The target was a peptidase S24 and S26 domain protein from Thermodesulfobium, possibly just one domain of it.

Its sequence: MQRTGFPSPARNYEKLDLDFNKLLIDSPSSTFFFKTKRDYKELGLKNGDIIIVDRSKNPKKSVLSVVLLDGRLTIKDTSDIKPETEIFGKITYVIRKL

The site combined strands bearing F34, L68, L73 and E86 to F88 with loops that included R55 to K61 and I81 to T85. The binder was an antibody Fv, with heavy (HC) and light (LC) chains each numbered sequentially.

The starting design: VH: QVQLQQSGAEVKKPGESLKISCEASGYISTDDWIGWVRQMPGKGLEWMGIIYPGDSLTRYSPPFQGQVTITADRSITTAYLEWSSLKASDTAMYYCARRDIFSRYGKWDPWGQGTLVTVSS VL: DIQMTQSPDSLAVSLGERATINCESSQTLSVNAFGINPLAWYQQKPGQPPKLLISWNVELASGVPDRFSGSGSGTSFTLTISSLQAEDVAVYYCQQILSRVRTFGQGTRLEIK

In silico complex, binder last:
């Protein structure tokens, strides 16, 4: 029997009909992807991790966020914020290639 | 709903000390920051410094380092701006503002109504 | 310190017309390849404290009408009021929030023509 056109999304994930864009992105215009350039050992992040930031979500105390500190973007738990820090957005996912 | 109420206008002479206040009239978290902004007559806005009332940590913009002291009252959500010896060049409107450190906006809101300080002989 | 220079110093615009205010920084405010610009715009009406209009260059603060918008990147930024209203008469300030000093521009006075 035929089949023409695009394979179903299920071919990407055996047994699951997943679409990672739908799974990971609630608000596309407010979502940013960053790759870490060092380990953040106290936060459980390793160099090369992909972090997904959603600026449509308000961070809360004790969440991981991308912040602006000393002219640079970095990652902090919001419970460890200095007075000069500006919060860019809340980290919603970490993706790690093994 | 937080509102910031500043102390009233002051008329002082050079060399006198002064302490003006900024009091929250609602619940604010000890995790909020209070900042001070100077506006000299006919001039723009100048960021002076900030205090984190929870542990009294302060940061000053360089022109104001050592020129004023920012403090806060641990038992109530009141911040202070203090001069040990006023100069005529300290004549200005002074605003305080609150920042919610957990907002992604870094939003300074609300602002106090301002305190006019006039220093003249 | 990062210096912020606004132009023009004053501007007169007819009701319902577009108003454009420019802000230039002495160094780039972009913090990465995505063009993230830590810049804010404030409105100050006579006898009132400043009011936040826009944060992070493009993000309208709560309660700000959508006729206000921010644009630009790097060292050049623009505040646009798409259709001027009488209540928009004010002085407008840009502010960089990249560095600890958080410098304001000198202000632009907006009036009805």
């Amino acid at each position: 029997m035929q089949r023409t056109g695009f394979p179903s999304p299920a071919r990407n994930y055996e047994k699951l009909d997943l679409d990672f864009n739908k799974l990971l992105i609630d608000s596309p215009s407010s979502t940013f992807f960053f790759k870490t350039k060092r380990d953040y050992k106290e936060l459980g992040l390793k160099n090369g991790d992909i972090i997904i930031v959603d600026r449509s979500k308000n961070p809360k105390k004790s969440v991981l966020s991308v912040v602006l500190l000393d002219g640079r973007l970095t990652i902090k738990d919001t419970s460890d914020i200095k007075p000069e820090t500006e919060i860019f957005g809340k980290i919603t996912y970490v993706i790690r290639k093994l | 709903q937080v509102q910031l109420q500043q102390s009233g206008a002051e008329v002082k002479k050079p060399g006198e000390s002064l302490k003006i206040s900024c009091e929250a009239s609602g619940y604010i978290s000890t995790d909020d920051w209070i900042g001070w902004v100077r506006q000299m007559p006919g001039k723009g806005l100048e960021w002076m410094g900030i205090i984190y009332p929870g542990d009294s940590l302060t940061r000053y913009s360089p022109p104001f380092q050592g020129q004023v002291t920012i403090t806060a009252d641990r038992s109530i959500t009141t911040a202070y701006l203090e001069w040990s010896s006023l100069k005529a060049s300290d004549t200005a409107m002074y605003y305080c503002a609150r920042r919610d450190i957990f907002s992604r906006y870094g939003k300074w809101d609300p602002w106090g109504q301002g305190t006019l300080v006039t220093v003249s002989s | 310190d990062i210096q912020m220079t606004q132009s023009p110093d004053s501007l007169a615009v007819s009701l319902g017309e577009r108003a454009t205010i420019n802000c230039e920084s002495s160094q780039t405010l972009s913090v990465n390849a995505f063009g993230i610009n830590p810049l804010a715009w404030y409105q100050q009406k006579p006898g009132q404290p400043p009011k936040l209009l826009i944060s992070w260059n493009v993000e309208l603060a709560s309660g700000v009408p959508d006729r206000f918008s921010g644009s630009g990147s790097g060292t050049s930024f623009t505040l646009t009021i798409s259709s001027l209203q009488a209540e928009d008469v004010a002085v407008y300030y840009c502010q960089q929030i990249l560095s600890r000093v958080r410098t304001f521009g000198q202000g632009t006075r907006l009036e009805i023509k």

Every structure, and every verdict on whether binding rose, fell or held, came from computation, not measurement.

## Round 1

The first mutation was LC R102T. This CDR-L3 arginine formed a salt bridge with target E86 and a hydrogen bond to the E84 backbone. Predicted binding went down sharply, and no reliable pose emerged. Threonine, short and uncharged, presumably could not replace that anchor.

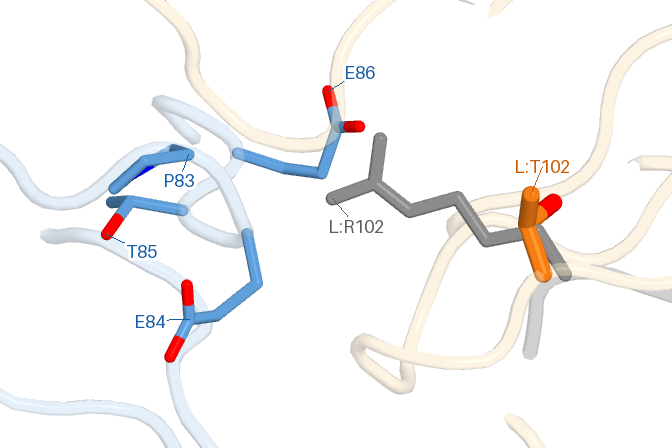
LC R102T overlaid on the earlier pose near target E84 and E86, with the old side chain gray, the new orange and the target blue. Throughout, dashed lines are the polar contacts of just the one model drawn; the text counts only contacts that most of the models share.

## Round 2

HC F102Y altered a CDR-H3 ring resting against target K60, K61 and T78. In predicted binding, it was neither a gain nor a loss. Tyrosine kept all three contacts, suggesting its hydroxyl was simply tolerated.

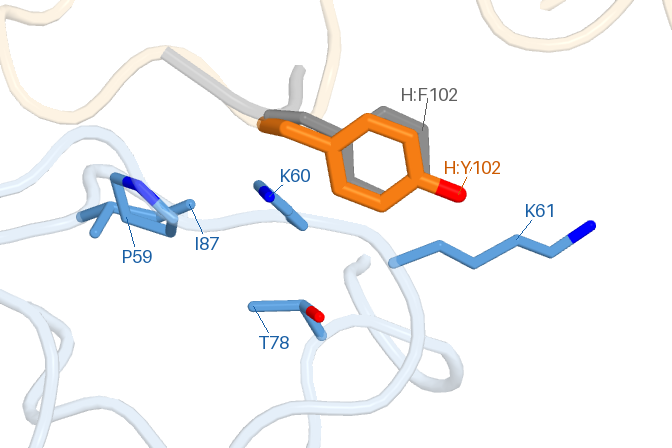
HC F102Y beside target K60, K61 and T78.

## Round 3

HC S103A and Y105F came with LC R102S. The HC residues grazed target I87 and N58 respectively, while the arginine held E84 and E86. Predicted affinity fell steeply, leaving no trustworthy pose. Losing the arginine, costly by itself before, could explain this.

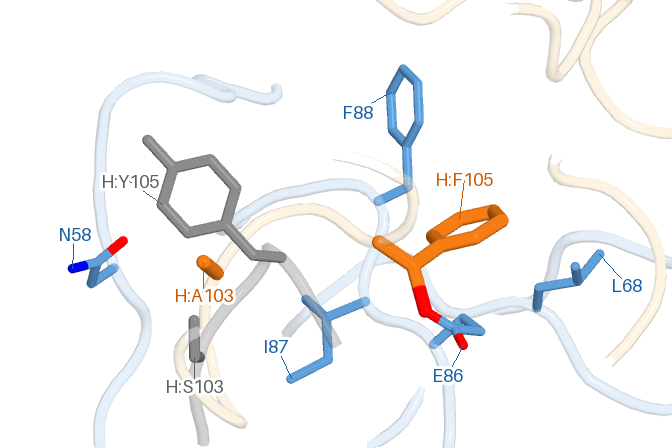
HC S103A and Y105F near target N58 and I87.

## Round 4

HC R59G and LC I97P replaced an arginine that touched target P83 and paired with E84, and an isoleucine lying against E86. Modelled engagement waned. Proline still met E86, and CDR-H3 added contacts with target I81 and S56, but glycine made no lasting contact. The missing salt bridge was a plausible, unisolated cause.

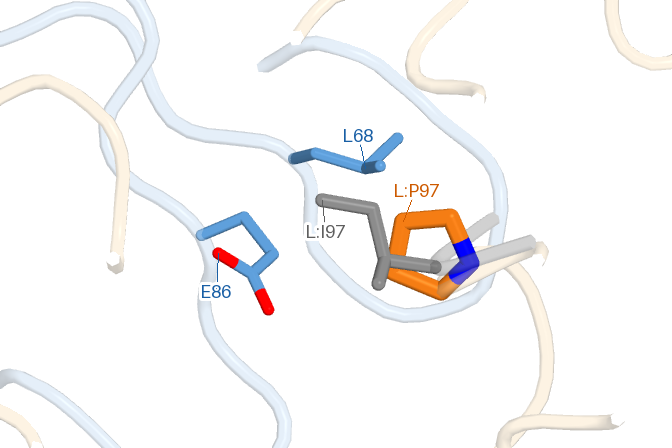
LC I97P beside target L68 and E86.

## Round 5

Next came HC D31W with LC W56T and R102H. The aspartate had no steady partner, the tryptophan covered target R55, L68, E86 and F88, and the arginine gripped E84 and E86. The variant was predicted to engage far less strongly than the incumbent, and could not be placed reliably. Either LC loss might have sufficed.

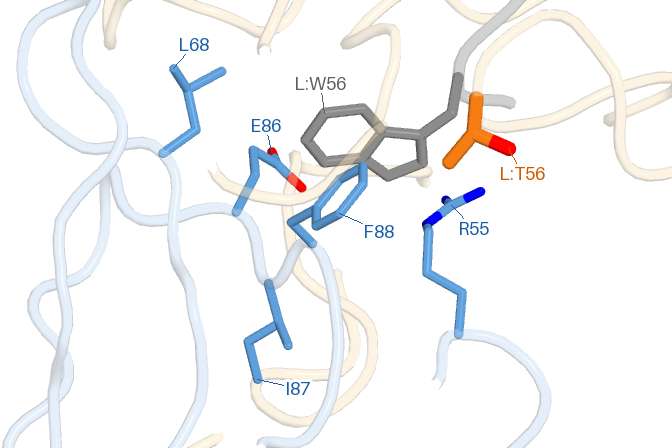
LC W56T overlaid on the earlier pose near target R55, L68 and F88.

## Round 6

HC L57Y, at a leucine touching target P83, joined LC R102L, at the arginine bound to E84 and E86. With these, the target was expected to be held far more weakly. No convincing pose formed, probably because leucine could supply neither charge nor a side-chain hydrogen bond.

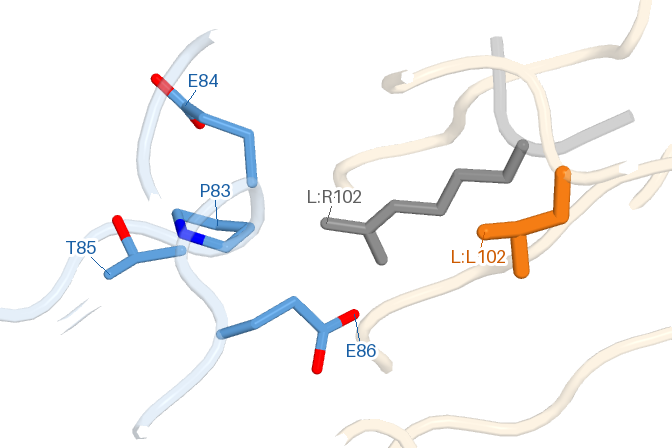
LC R102L near target E84 and E86.

## Round 7

HC L57Y returned with HC F102V and LC I97T. The original residues met, in turn, target P83, the K60/K61/T78 patch, and E86. Predicted binding went down. Threonine retained E86, but tyrosine only brushed P83, and valine only brushed P59, T78 and I87. Looser packing may have outweighed new contacts elsewhere in CDR-H3.

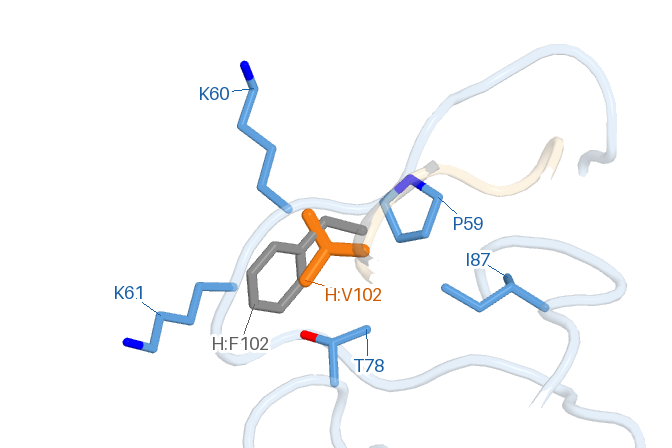
HC F102V among target P59, K61, T78 and I87.

## Round 8

HC F102Y, at the ring against target K60, K61 and T78, was paired with LC I97F, at the isoleucine against E86. In predicted binding, this was an improvement, and it became the incumbent. Both residues kept their partners. Since tyrosine alone had been neutral, phenylalanine probably drove the gain, perhaps by filling space beside E86.

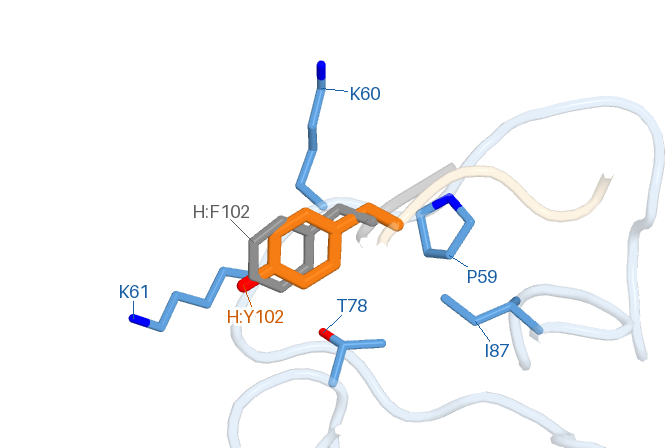
HC F102Y against target K60, K61 and T78.

## Round 9

HC S103D changed a serine that skimmed target N58 and I87. Predicted affinity rose, and the mutation was kept. Aspartate itself scarcely touched the target, but neighbouring HC R104 shifted, hydrogen-bonding to target N58 and the S56 backbone and packing against K57. It also escaped the like charge of target R55, though LC R102 lost its bond to E84. The acid may have steadied HC R104 beside this basic loop.

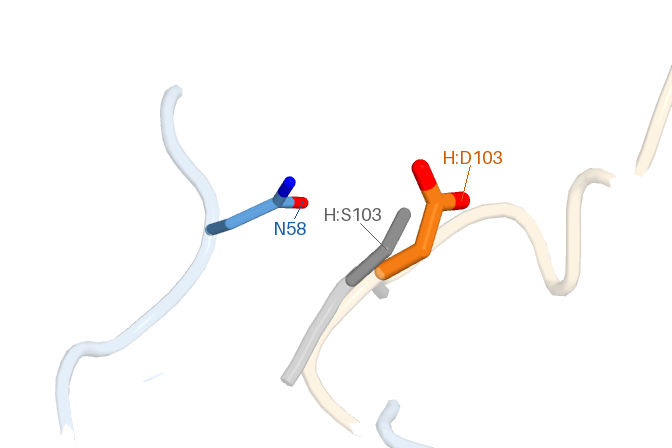
HC S103D near target N58.

## Round 10

LC L98N replaced a leucine nestled against target G71. Computed engagement weakened. Asparagine traded that packing for a backbone-to-backbone hydrogen bond, while HC R104 lost its recent contacts and again approached target R55's charge. The bond apparently did not repay those losses.

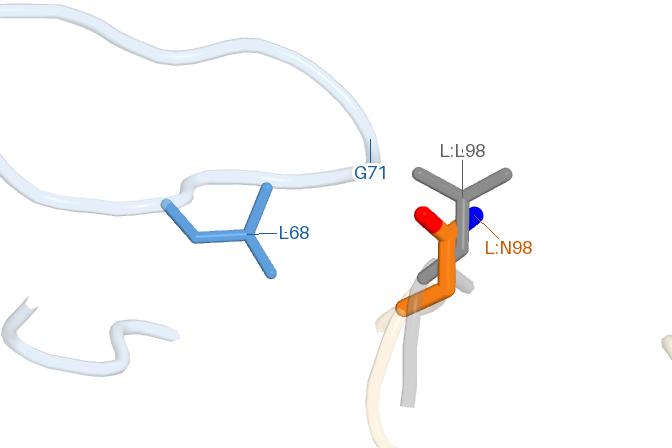
LC L98N beside target L68 and G71.

## Round 11

HC G106L added bulk at a glycine that just reached target E86. The variant was predicted to engage less strongly than the incumbent. Leucine did pack against E86, but may have crowded that charged group or stiffened CDR-H3.

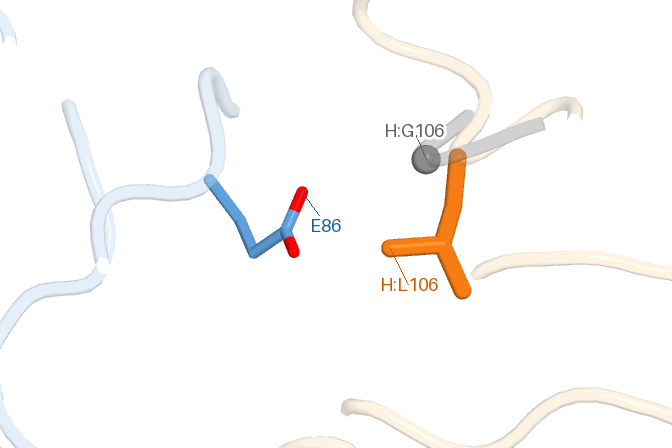
HC G106L beside target E86.

## Round 12

HC R59K and LC R102N changed the arginines paired with target E84 and E86 respectively. The expected hold on the target was far weaker, with no dependable pose. Lysine conserved one charge, but asparagine removed the other, the likelier cause given earlier rounds.

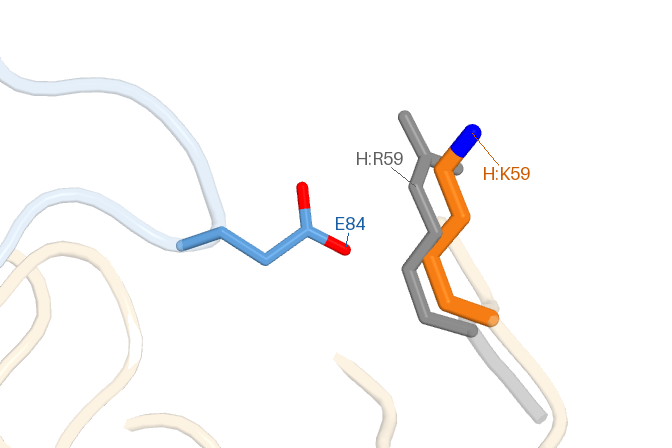
HC R59K overlaid on the earlier pose near target E84.

## Round 13

HC Y52F and R59P accompanied LC I36V. The tyrosine grazed target P83, the arginine paired with E84, and the isoleucine touched target F34 and F88. Predicted binding dropped. Both new HC residues packed against P83, while valine exchanged target F34 for L73. The added packing seemingly could not offset losing the salt bridge, the F34 contact, or both.

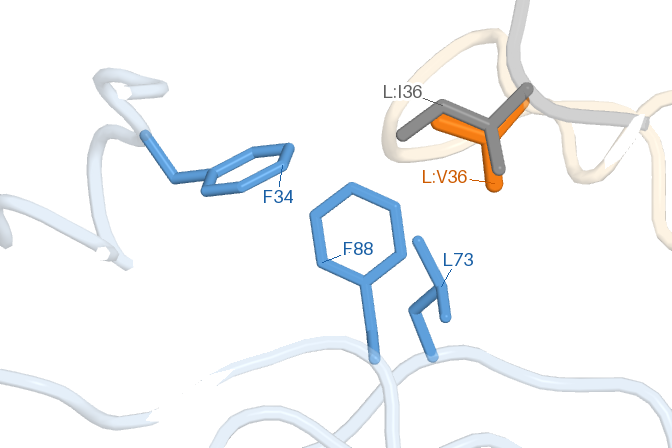
LC I36V among target F34, L73 and F88.

## Round 14

HC W33L came with LC A33V and E59N. The tryptophan lay against target P83, the alanine had no stable contact, and the glutamate formed a salt bridge with R55. In predicted binding, the trio was a step forward, and became the incumbent. Leucine kept P83, valine still lacked a partner, asparagine hydrogen-bonded to R55, and LC R102 regained the E84 backbone. That restored bond may have helped, but no single mutation could be credited.

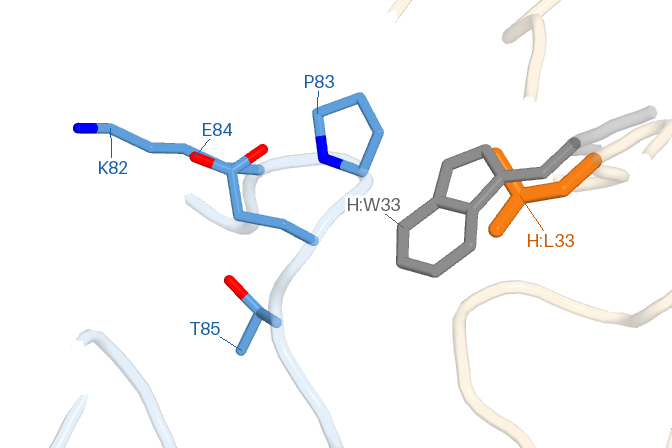
HC W33L beside target P83 and E84.

## Round 15

LC V31I and L98F enlarged residues touching target L73 and G71 respectively. Predicted affinity held, so the incumbent stayed. Isoleucine added target L68, phenylalanine kept G71 and gained a backbone hydrogen bond, and LC R100 paired with target D70. However, LC F97 lost its contact with L68, so gains and losses perhaps cancelled.

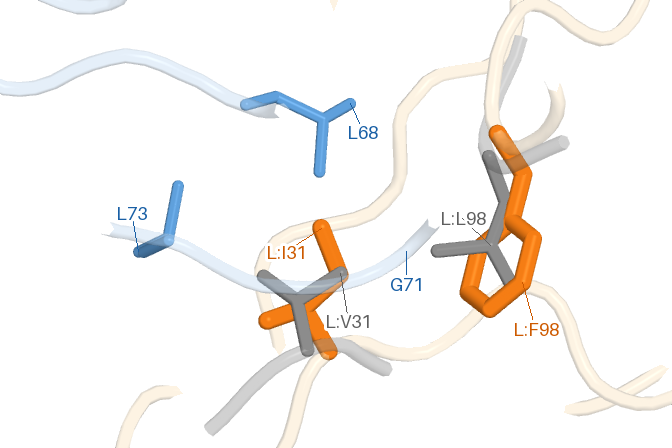
LC V31I and L98F near target L68, G71 and L73.

## Round 16

HC R59K and D103S were combined with LC P38W. The arginine met target P83 and E84, the aspartate brushed N58 and I87, and the proline sat against L68. Modelled engagement waned drastically, and no credible pose remained. Tryptophan may have been too bulky, but the arginine swap and the reversal of a favourable mutation clouded the cause.

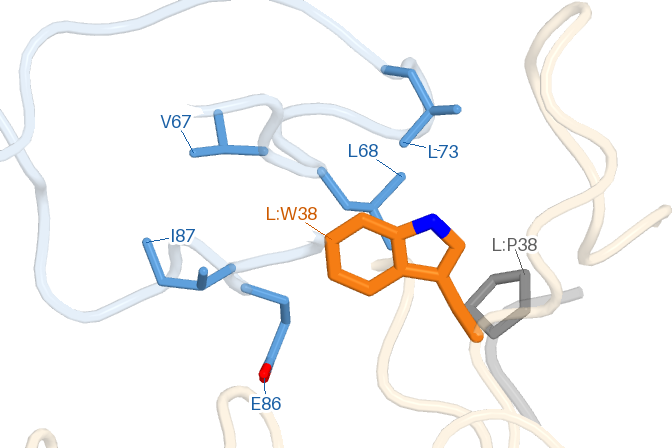
LC P38W overlaid on the earlier pose near target L68 and L73.

## The resulting design

The best design came from round 14, carrying HC W33L, F102Y and S103D with LC A33V, E59N and I97F. Its predicted binding far exceeded that of the start, with a confidently modelled interface.

Its sequence: VH: QVQLQQSGAEVKKPGESLKISCEASGYISTDDLIGWVRQMPGKGLEWMGIIYPGDSLTRYSPPFQGQVTITADRSITTAYLEWSSLKASDTAMYYCARRDIYDRYGKWDPWGQGTLVTVSS VL: DIQMTQSPDSLAVSLGERATINCESSQTLSVNVFGINPLAWYQQKPGQPPKLLISWNVNLASGVPDRFSGSGSGTSFTLTISSLQAEDVAVYYCQQFLSRVRTFGQGTRLEIK

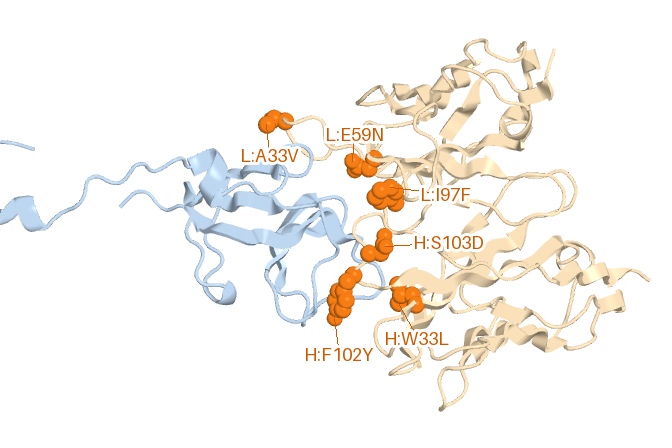
The final complex, with the target pale blue, the binder pale orange and mutated side chains as orange spheres.

## What the target wanted

The predictions favoured arginines facing the target's acids: LC R102 and HC R99 at E86, and HC R59 at E84. LC R102 was the clearest requirement, since every variant replacing it lost its pose. Variants lacking HC R59 also declined, though always with other mutations.

Around these sat nonpolar packing: HC L33, I50 and L57 on target P83, and LC V31, F34, I36, P38 and W56 across target F34, L68, L73 and F88. The models also favoured aromatics at HC 102 and LC 97, and aspartate at HC 103 beside HC R104. At LC 59, neutral asparagine could serve target R55.

The predictions argued against leucine at HC 106, asparagine at LC 98 and, less certainly, bulk at LC 38. Extra contacts alone did not guarantee stronger predicted binding.